Q: The target is a carboxyltransferase domain-containing protein from Flavobacteriaceae.

Its sequence: MQFSVVPYGESAFLIKFKDEISKDIHLKVKACYQQLKNMHIHGVHSLIPAYNSVTIMFHQHEIESTTLKIFLENTPYEIAESELTKNIIEIPVCYEAPYALDMEYVSKHLGLTNKEIIALHTQKPYLVYMLGFAPGFMYLGGLDQRLHTPRKQTPRIQIPAGAVGLADQQTGVYPIVTPGGWQIIGQTPLTLFSKEKPGIVNMGDYVQFVPISVSEFEKIKKQ

The starting minibinder: MDEEFEEIIKNLFEFAKAMGMDPKEAFRMFIREVIKENKDYGNYEYIIEKLIEAFEKVYKEEYQ

Co-folded model of the target and the binder:
């Protein structure tokens, strides 16, 4: 398994795999993440997987950075056959105003009705390649080609947390409020992170979007 | 406008707490992604500058 370990500021390392969005790279990243998680390395307080990388955050006073780097470089990360378990998470999404900020533009640009866009977006589960933290988002593979939409010409300063978007060949969910240029077609009322449930959706899971009404959105948001 | 950027940073700090992240490290990761996603827009330097100002203000209020 080919990878490199690079510094990521003063108290983190990045384990990098080949720069591509693919099932092969996903399985390598997942294997790396799960093996490091199971080792409970003293001084490491966070592991953050991405589409081709794992970020390792540590306390400098609890472990020497050079020692940790050597350990990370010499760990044999291997894909186990048991890693093929699939978990499908349903994410409710309101594709209606006021949550579908760019649906009119997307509908016009693609020559599709709102109903057709929603049907294509919700027709199948998507593989989660990467979890977005700040300013990241849920990186999903398998977007139907008919939904490929260019980024906005001018970014929004505040994309709301839970916003569901399209950008070129990609779809995803913004986990936090961030500036960005994705076309927003809906919003989920779910909080995708918390101390009680640090990850509702994990890398390697599948996401199925489920359309909900405005009233259903508001009901879930209040829970 | 300044309130919009402050709100972004407050939400980032809620995320950092939920994930057990140091807020300075969370901001560093956040700002690198904002740069990556926005560097081709004409107003990107303005966005970055305001996010840094907002970070300094909110950090002082919440962690100082």
């Amino acid at each position: 398994m080919q990878f490199s370990v690079v510094p990521y500021g003063e108290s983190a390392f990045l384990i990098k795999f080949k720069d591509e969005i693919s099932k092969d790279i996903h399985l390598k990243v997942k294997a790396c993440y799960q093996q490091l998680k199971n080792m409970h390395i003293h001084g490491v307080h966070s592991l953050i997987p991405a589409y081709n990388s794992v970020t390792i955050m540590f306390h400098q006073h609890e472990i020497e950075s050079t020692t940790l780097k050597i350990f990370l470089e010499n760990t044999p990360y291997e894909i186990a056959e048991s890693e093929l378990t699939k978990n499908i998470i349903e994410i409710p999404v309101c594709y209606e105003a006021p949550y579908a900020l760019d649906m009119e533009y997307v509908s016009k640009h693609l020559g599709l009705t709102n109903k057709e866009i929603i049907a294509l977006h919700t027709q199948k589960p998507y593989l989660v390649y990467m979890l977005g933290f700040a300013p990241g988002f849920m990186y999903l593979g398998g977007l139907d080609q008919r939904l490929h939409t260019p980024r906005k010409q001018t970014p929004r300063i505040q994309i709301p947390a839970g916003a569901v978007g399209l950008a070129d060949q990609q779809t995803g969910v913004y986990p936090i409020v961030t500036p960005g240029g994705w076309q927003i077609i809906g919003q989920t009322p779910l909080t995708l992170f918390s101390k009680e449930k640090p990850g509702i959706v994990n890398m390697g899971d599948y996401v199925q979007f489920v359309p909900i009404s405005v009233s259903e959105f508001e009901k879930i948001k209040k829970q | 406008m300044d309130e919009e950027f402050e709100e972004i940073i407050k939400n980032l700090f809620e995320f950092a707490k939920a994930m057990g992240m140091d807020p300075k490290e969370a901001f560093r990761m956040f700002i690198r992604e904002v740069i990556k996603e926005n560097k081709d827009y004409g107003n990107y330097e303005y966005i970055i500058e305001k996010l840094i100002e907002a970070f300094e203000k909110v950090y002082k209020e919440e962690y100082q």

A: Every structure and binding verdict here comes from computation rather than experiment.

Q: Does the binder replacement I47L make the association with the target less stable?

A: Yes, it is predicted to be less stable. I47, in helix 3, rests against the target's I157 and P179, while leucine keeps no steady contact. Isoleucine's branching probably fits this spot better, and a new contact between binder A26 and target F133 does not compensate. The starting sequence remains the working design.

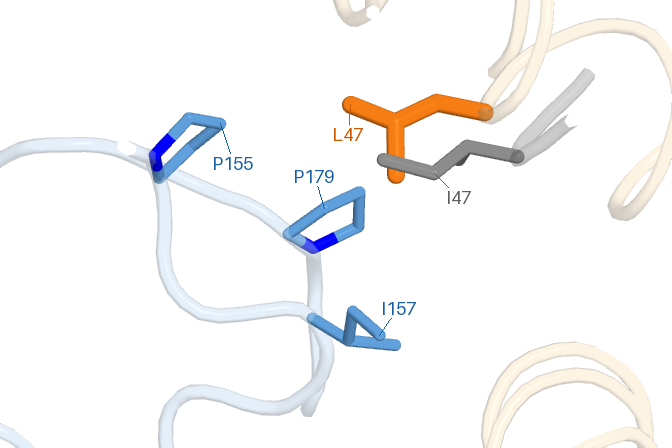
I47L beside target P155, I157 and P179, with the old side chain gray, the new one orange and target residues blue. These views use one predicted model apiece and draw its polar contacts as dashes; the discussion ignores those that don't recur across predictions.

Q: Is it true that E4D with F30L would leave binding unaffected?

A: No, predicted binding drops sharply, so neither is kept. In helix 1, E4 touches target Q158 and makes a backbone hydrogen bond to it; in helix 2, F30 lies against target I176 and T178. The variant cannot be placed reliably on the target. Losing the large ring may leave a gap, but the two effects cannot be separated.

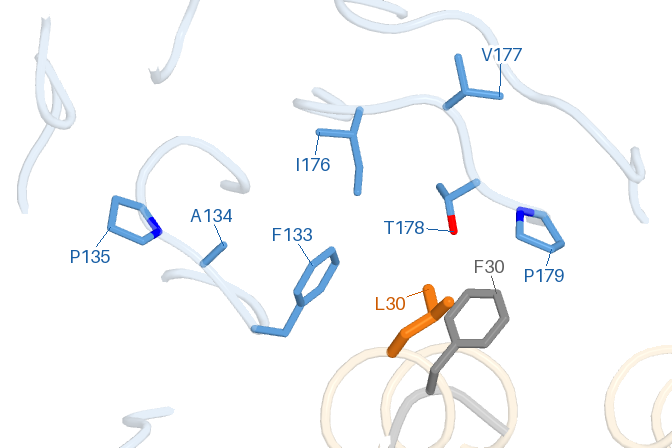
F30L with target F133, A134, P135 and I176 through P179.

Q: Can you tell me whether I48V damages the interface?

A: Yes, binding is expected to suffer, and isoleucine stays. Neither side chain at this helix 3 position touches the target steadily, so contacts do not explain the loss. The smaller valine might support the binder's own fold less well.

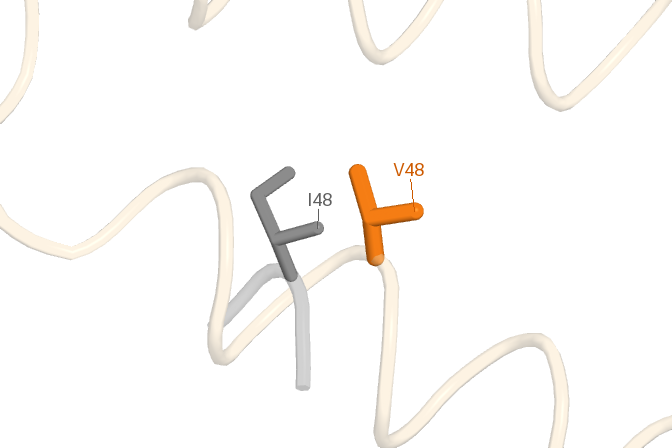
I48V, with no target residue near enough to draw.

Q: Is binding worse or better with E33F?

A: Better, by prediction. E33 in helix 2 has no lasting target contact, whereas phenylalanine reaches the target's A134, F137 and T178. A ring plausibly suits this largely nonpolar patch better than a charged carboxylate. Binder N38 also gains a hydrogen bond to the backbone of target P179. E33F enters the working design.

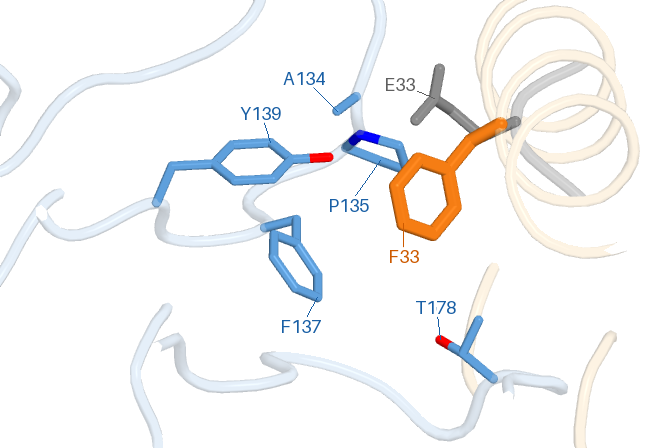
E33F among target A134, P135, F137, Y139 and T178.

Q: Do L12D and F15V together make the association less stable?

A: Yes, far less stable in the model, and both are discarded. In helix 1, L12 only grazes target I176, while F15 sits against target P135, I176 and F193. No dependable bound arrangement emerges for the variant. Shrinking the ring and placing a charge near this nonpolar surface could each contribute.

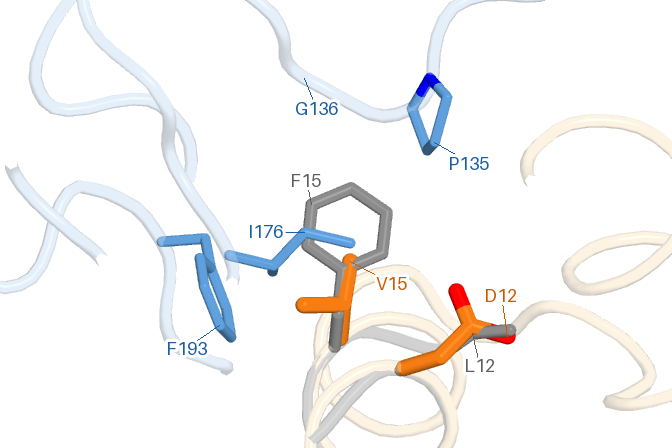
F15V and L12D, overlaid on the earlier design's pose, near target P135, G136, I176 and F193.

Q: Would N38L with N43E leave binding unaffected?

A: No, predicted binding rises. Position 38 in helix 2 trades its hydrogen bond to the backbone of target P179 for leucine contacts with target P155 and G180. Position 43 in helix 3 touches P155 before and after, and binder M19 gains contact with target S194. Nonpolar packing against proline may be worth more than the lost bond, though neither replacement is tested alone. Both carry forward.

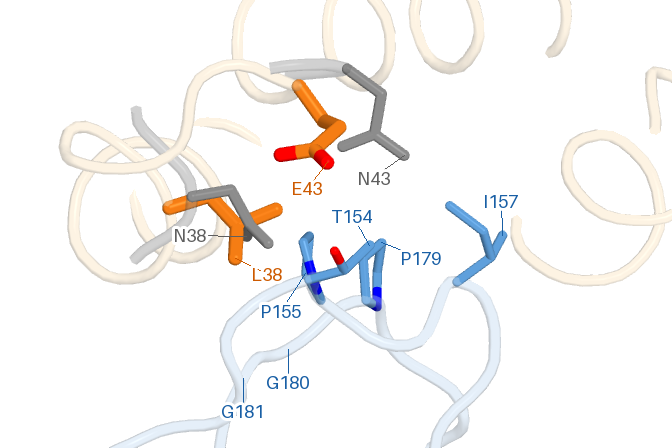
N38L and N43E with target T154, P155, I157 and P179 through G181.

Q: Can you say whether E4L, N11S, L38Y and E43R together damage the interface?

A: Yes, binding is expected to suffer badly. In the working design, E4 contacts target I157 and Q158, N11 hydrogen-bonds to the backbone of target V177, and L38 and E43 both meet target P155. The variant has no trustworthy placement, so its contacts are unknown. Tyrosine might crowd the site, or serine fall short of its partner, but no single cause is isolated. None is retained.

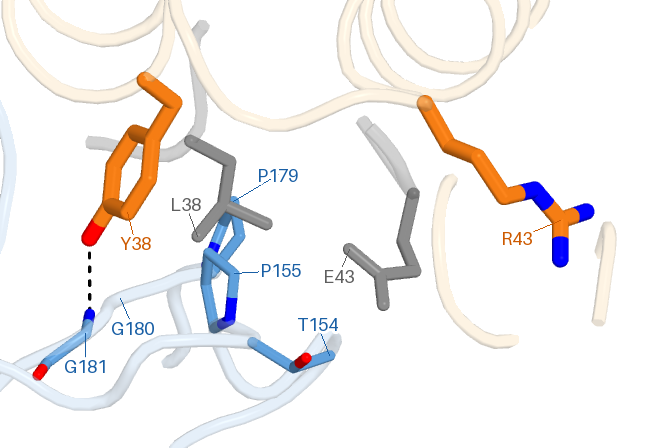
L38Y and E43R near target T154, P155 and P179 through G181.

Q: Is binding worse or better with E14K?

A: Neither; the prediction is about the same. This helix 1 position has no steady target contact with either residue, which probably explains why reversing its charge matters so little. The working design keeps E14.

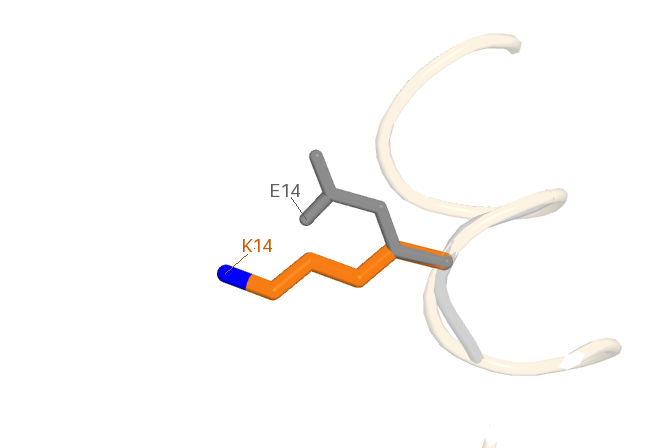
E14K, with the old binder overlaid on the new pose and no target residue close enough to show.

Q: Do E7R and F33W make the association less stable?

A: Yes, modelled stability falls. E7 in helix 1 hydrogen-bonds to target Q158, which arginine merely brushes. Tryptophan keeps F33's contacts with target F133, F137 and T178, adding Y174 and a hydrogen bond to Y139, while binder M19 loses target P198. Extra contacts therefore do not guarantee a gain. The lost bond or the bulkier ring could be responsible, and both replacements are set aside.

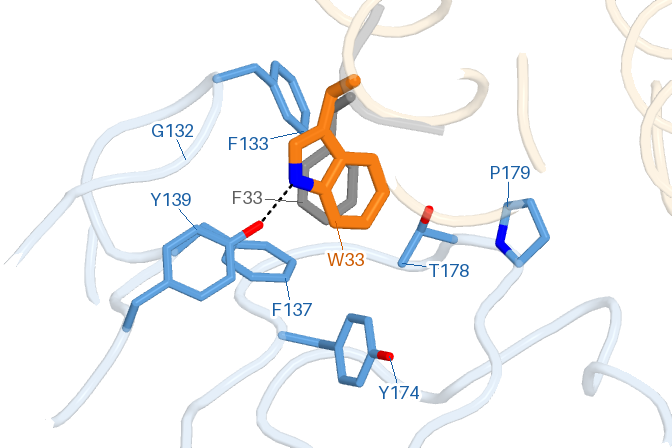
F33W amid target F133, F137, Y139, Y174 and T178.

Q: Is it true that Y41Q would leave binding unaffected?

A: No, computed binding drops. Y41, in a binder loop, lies across the target's Q153, T154, P155 and G181 and hydrogen-bonds to the backbone of K152. Glutamine preserves that bond but, of the packing, only P155. Nearby binder residues 42, 43 and 47 pick up contacts, while N11 and M19 lose some. The broad ring seems to matter beyond the hydrogen bond, and Y41 stays.

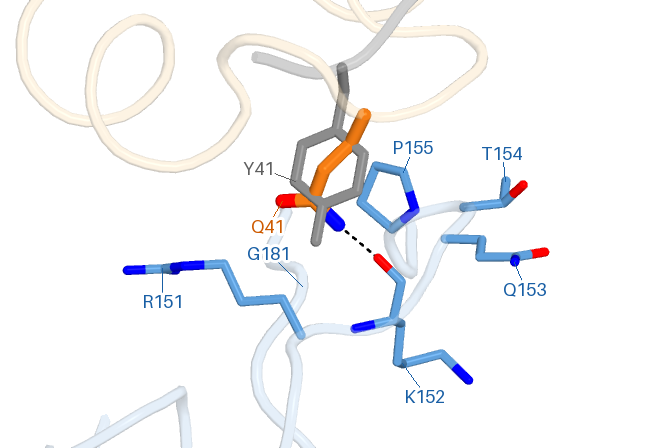
Y41Q alongside target R151 through P155 and G181.

Q: Could you tell me whether F15Y, M19V, K24R and Y44G together damage the interface?

A: No, they are predicted to benefit binding, and all four join the working design. Like F15, Y15 contacts target A134, I176 and F193, but it exchanges F133 for P135 and hydrogen-bonds to that proline's backbone. V19, also in helix 1, retains target P135 and F193 while giving up S194 and P198. Binder positions 24 and 44 have no steady target contact before or after. A hydroxyl that adds a bond while the ring stays packed is an appealing explanation, but this round cannot assign the credit.

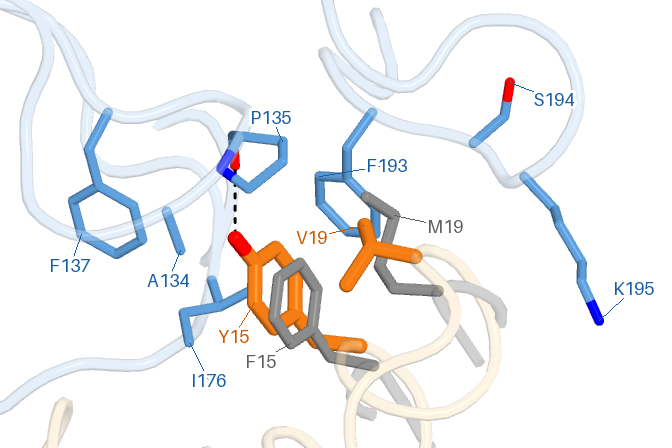
F15Y and M19V with target A134, P135, F137, I176 and F193 through K195.

Q: Is binding worse or better with E7D?

A: Neither; it is essentially unchanged in the model. The shorter aspartate loses the hydrogen bond to target Q158 and hardly reaches that residue, so the bond appears dispensable. Its loss alone is thus unlikely to explain the earlier result for E7R with F33W. The working design retains E7.

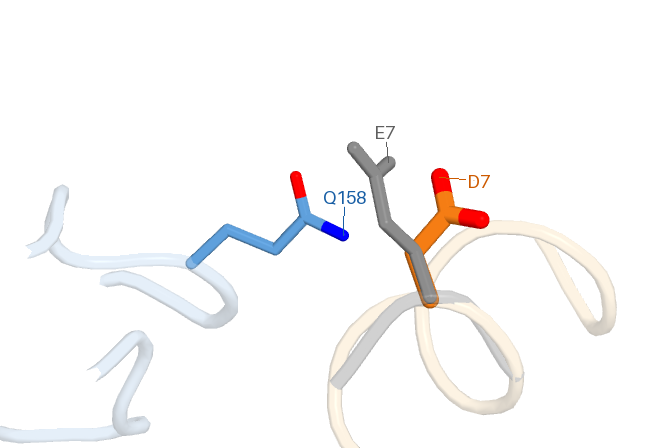
E7D next to target Q158.

Q: Does E7D combined with M29E make the association less stable?

A: No, predicted stability is about the same. D7 again only skims target Q158. In helix 2, glutamate leans on target F133 as M29 does, perhaps through the nonpolar part of its side chain, leaving the charge toward water. Neither replacement is adopted.

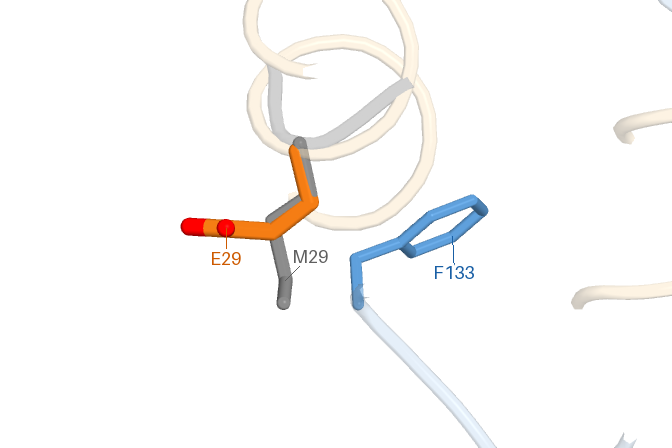
M29E next to target F133.

Q: Would E4Y with N11Y leave binding unaffected?

A: No, binding is predicted to drop, so both are left out. Local contacts persist: Y4 keeps the packing and backbone hydrogen bond with target Q158, and Y11 still meets target V177. Elsewhere, binder M1 gains target I157, but I8 loses target P179, V19 loses target P135, and E37 loses its hydrogen bond to target W182. The added bulk in helix 1 may shift how the binder sits.

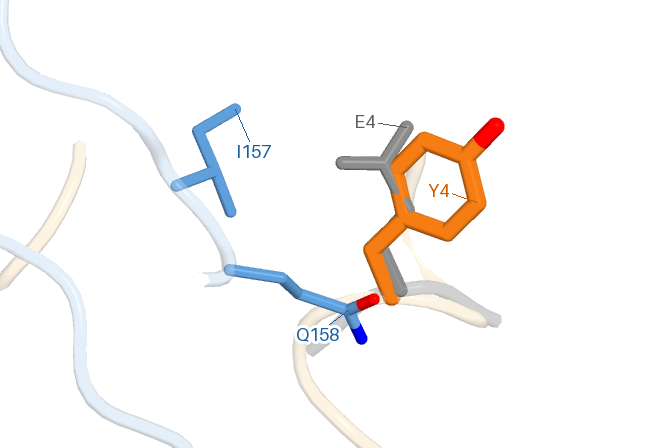
E4Y beside target I157 and Q158.

Q: Can you tell me whether Y15L, K17G, E37N and L51E together damage the interface?

A: Yes, predicted binding suffers greatly, and the working design stands. Beforehand, Y15 packs against the target and bonds to its P135 backbone, E37 bonds to target W182, and K17 and L51 lightly touch target K195 and P179, respectively. Afterward, the model finds no convincing way to seat the binder. Losing the ring or those bonds, loosening a helix with glycine, and charging a nonpolar position are all possible causes.

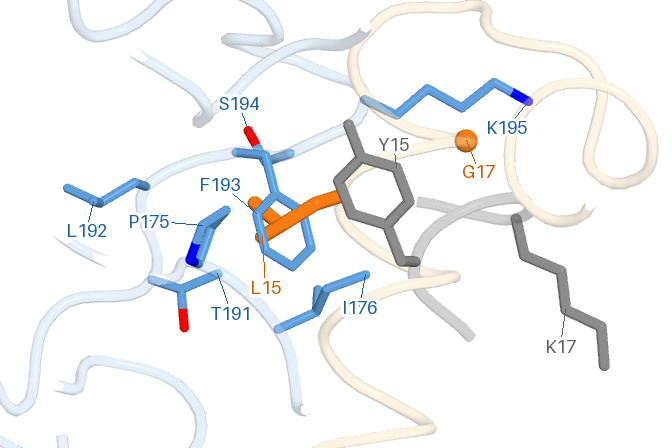
Y15L and K17G, overlaid on the earlier design's pose, near target P175, I176 and T191 through K195.

Q: Is binding worse or better with E14K on the current working design?

A: Neither; computed binding again holds about level. Both side chains still lack a steady target partner, so the intervening replacements do not appear to give this position a role at the interface. E14 remains.

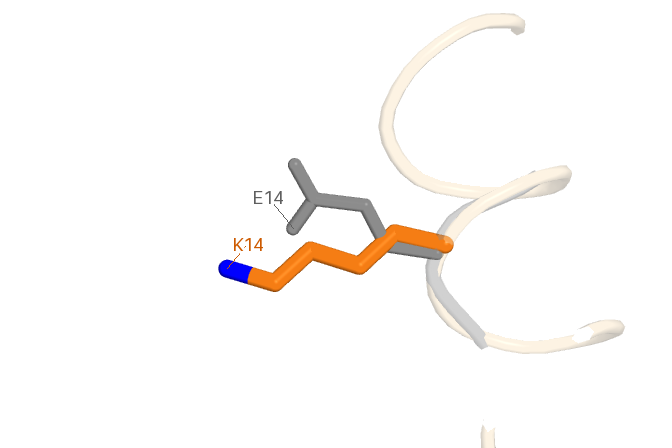
E14K, with no target residue within drawing range.

Q: Which design comes out best overall?

A: The one carrying F15Y, M19V, K24R, E33F, N38L, N43E and Y44G. It is predicted to bind far better than the start, and its interface is modelled with confidence.

Its sequence: MDEEFEEIIKNLFEYAKAVGMDPREAFRMFIRFVIKELKDYGEGEYIIEKLIEAFEKVYKEEYQ

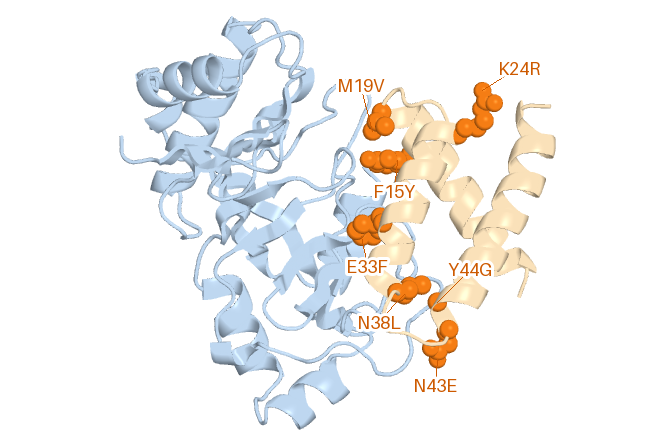
The whole final complex, with the target pale blue, the binder pale orange and side chains that differ from the start as orange spheres.

Q: What does this target want from a binder?

A: The predictions favor aromatic and nonpolar side chains fitted against the target's loops. Single replacements give the clearest support to phenylalanine at binder position 33, against target F133, F137 and T178; tyrosine at 41, along target K152 through P155; and isoleucine at 47, against target P179. Isoleucine also beats valine at binder position 48, despite lacking steady target contact.

Evidence from combined replacements is less direct. It favors tyrosine at binder position 15, among target P135, I176 and F193, with valine nearby at 19; phenylalanine at 30, against target I176 and T178; and leucine at 38 with glutamate at 43, both beside target P155. The binder tolerates aspartate at 7, lysine at 14 and, alongside D7, glutamate at 29.

The predictions discourage trading the binder's rings at 15, 30 or 41 for smaller side chains, although only 41 is tested alone. Added bulk is no sure remedy, since combinations with tryptophan at 33, tyrosine at 38, or tyrosines at 4 and 11 all fare worse. They favor preserving close nonpolar packing, with hydrogen bonds to the target's backbone where that packing allows them.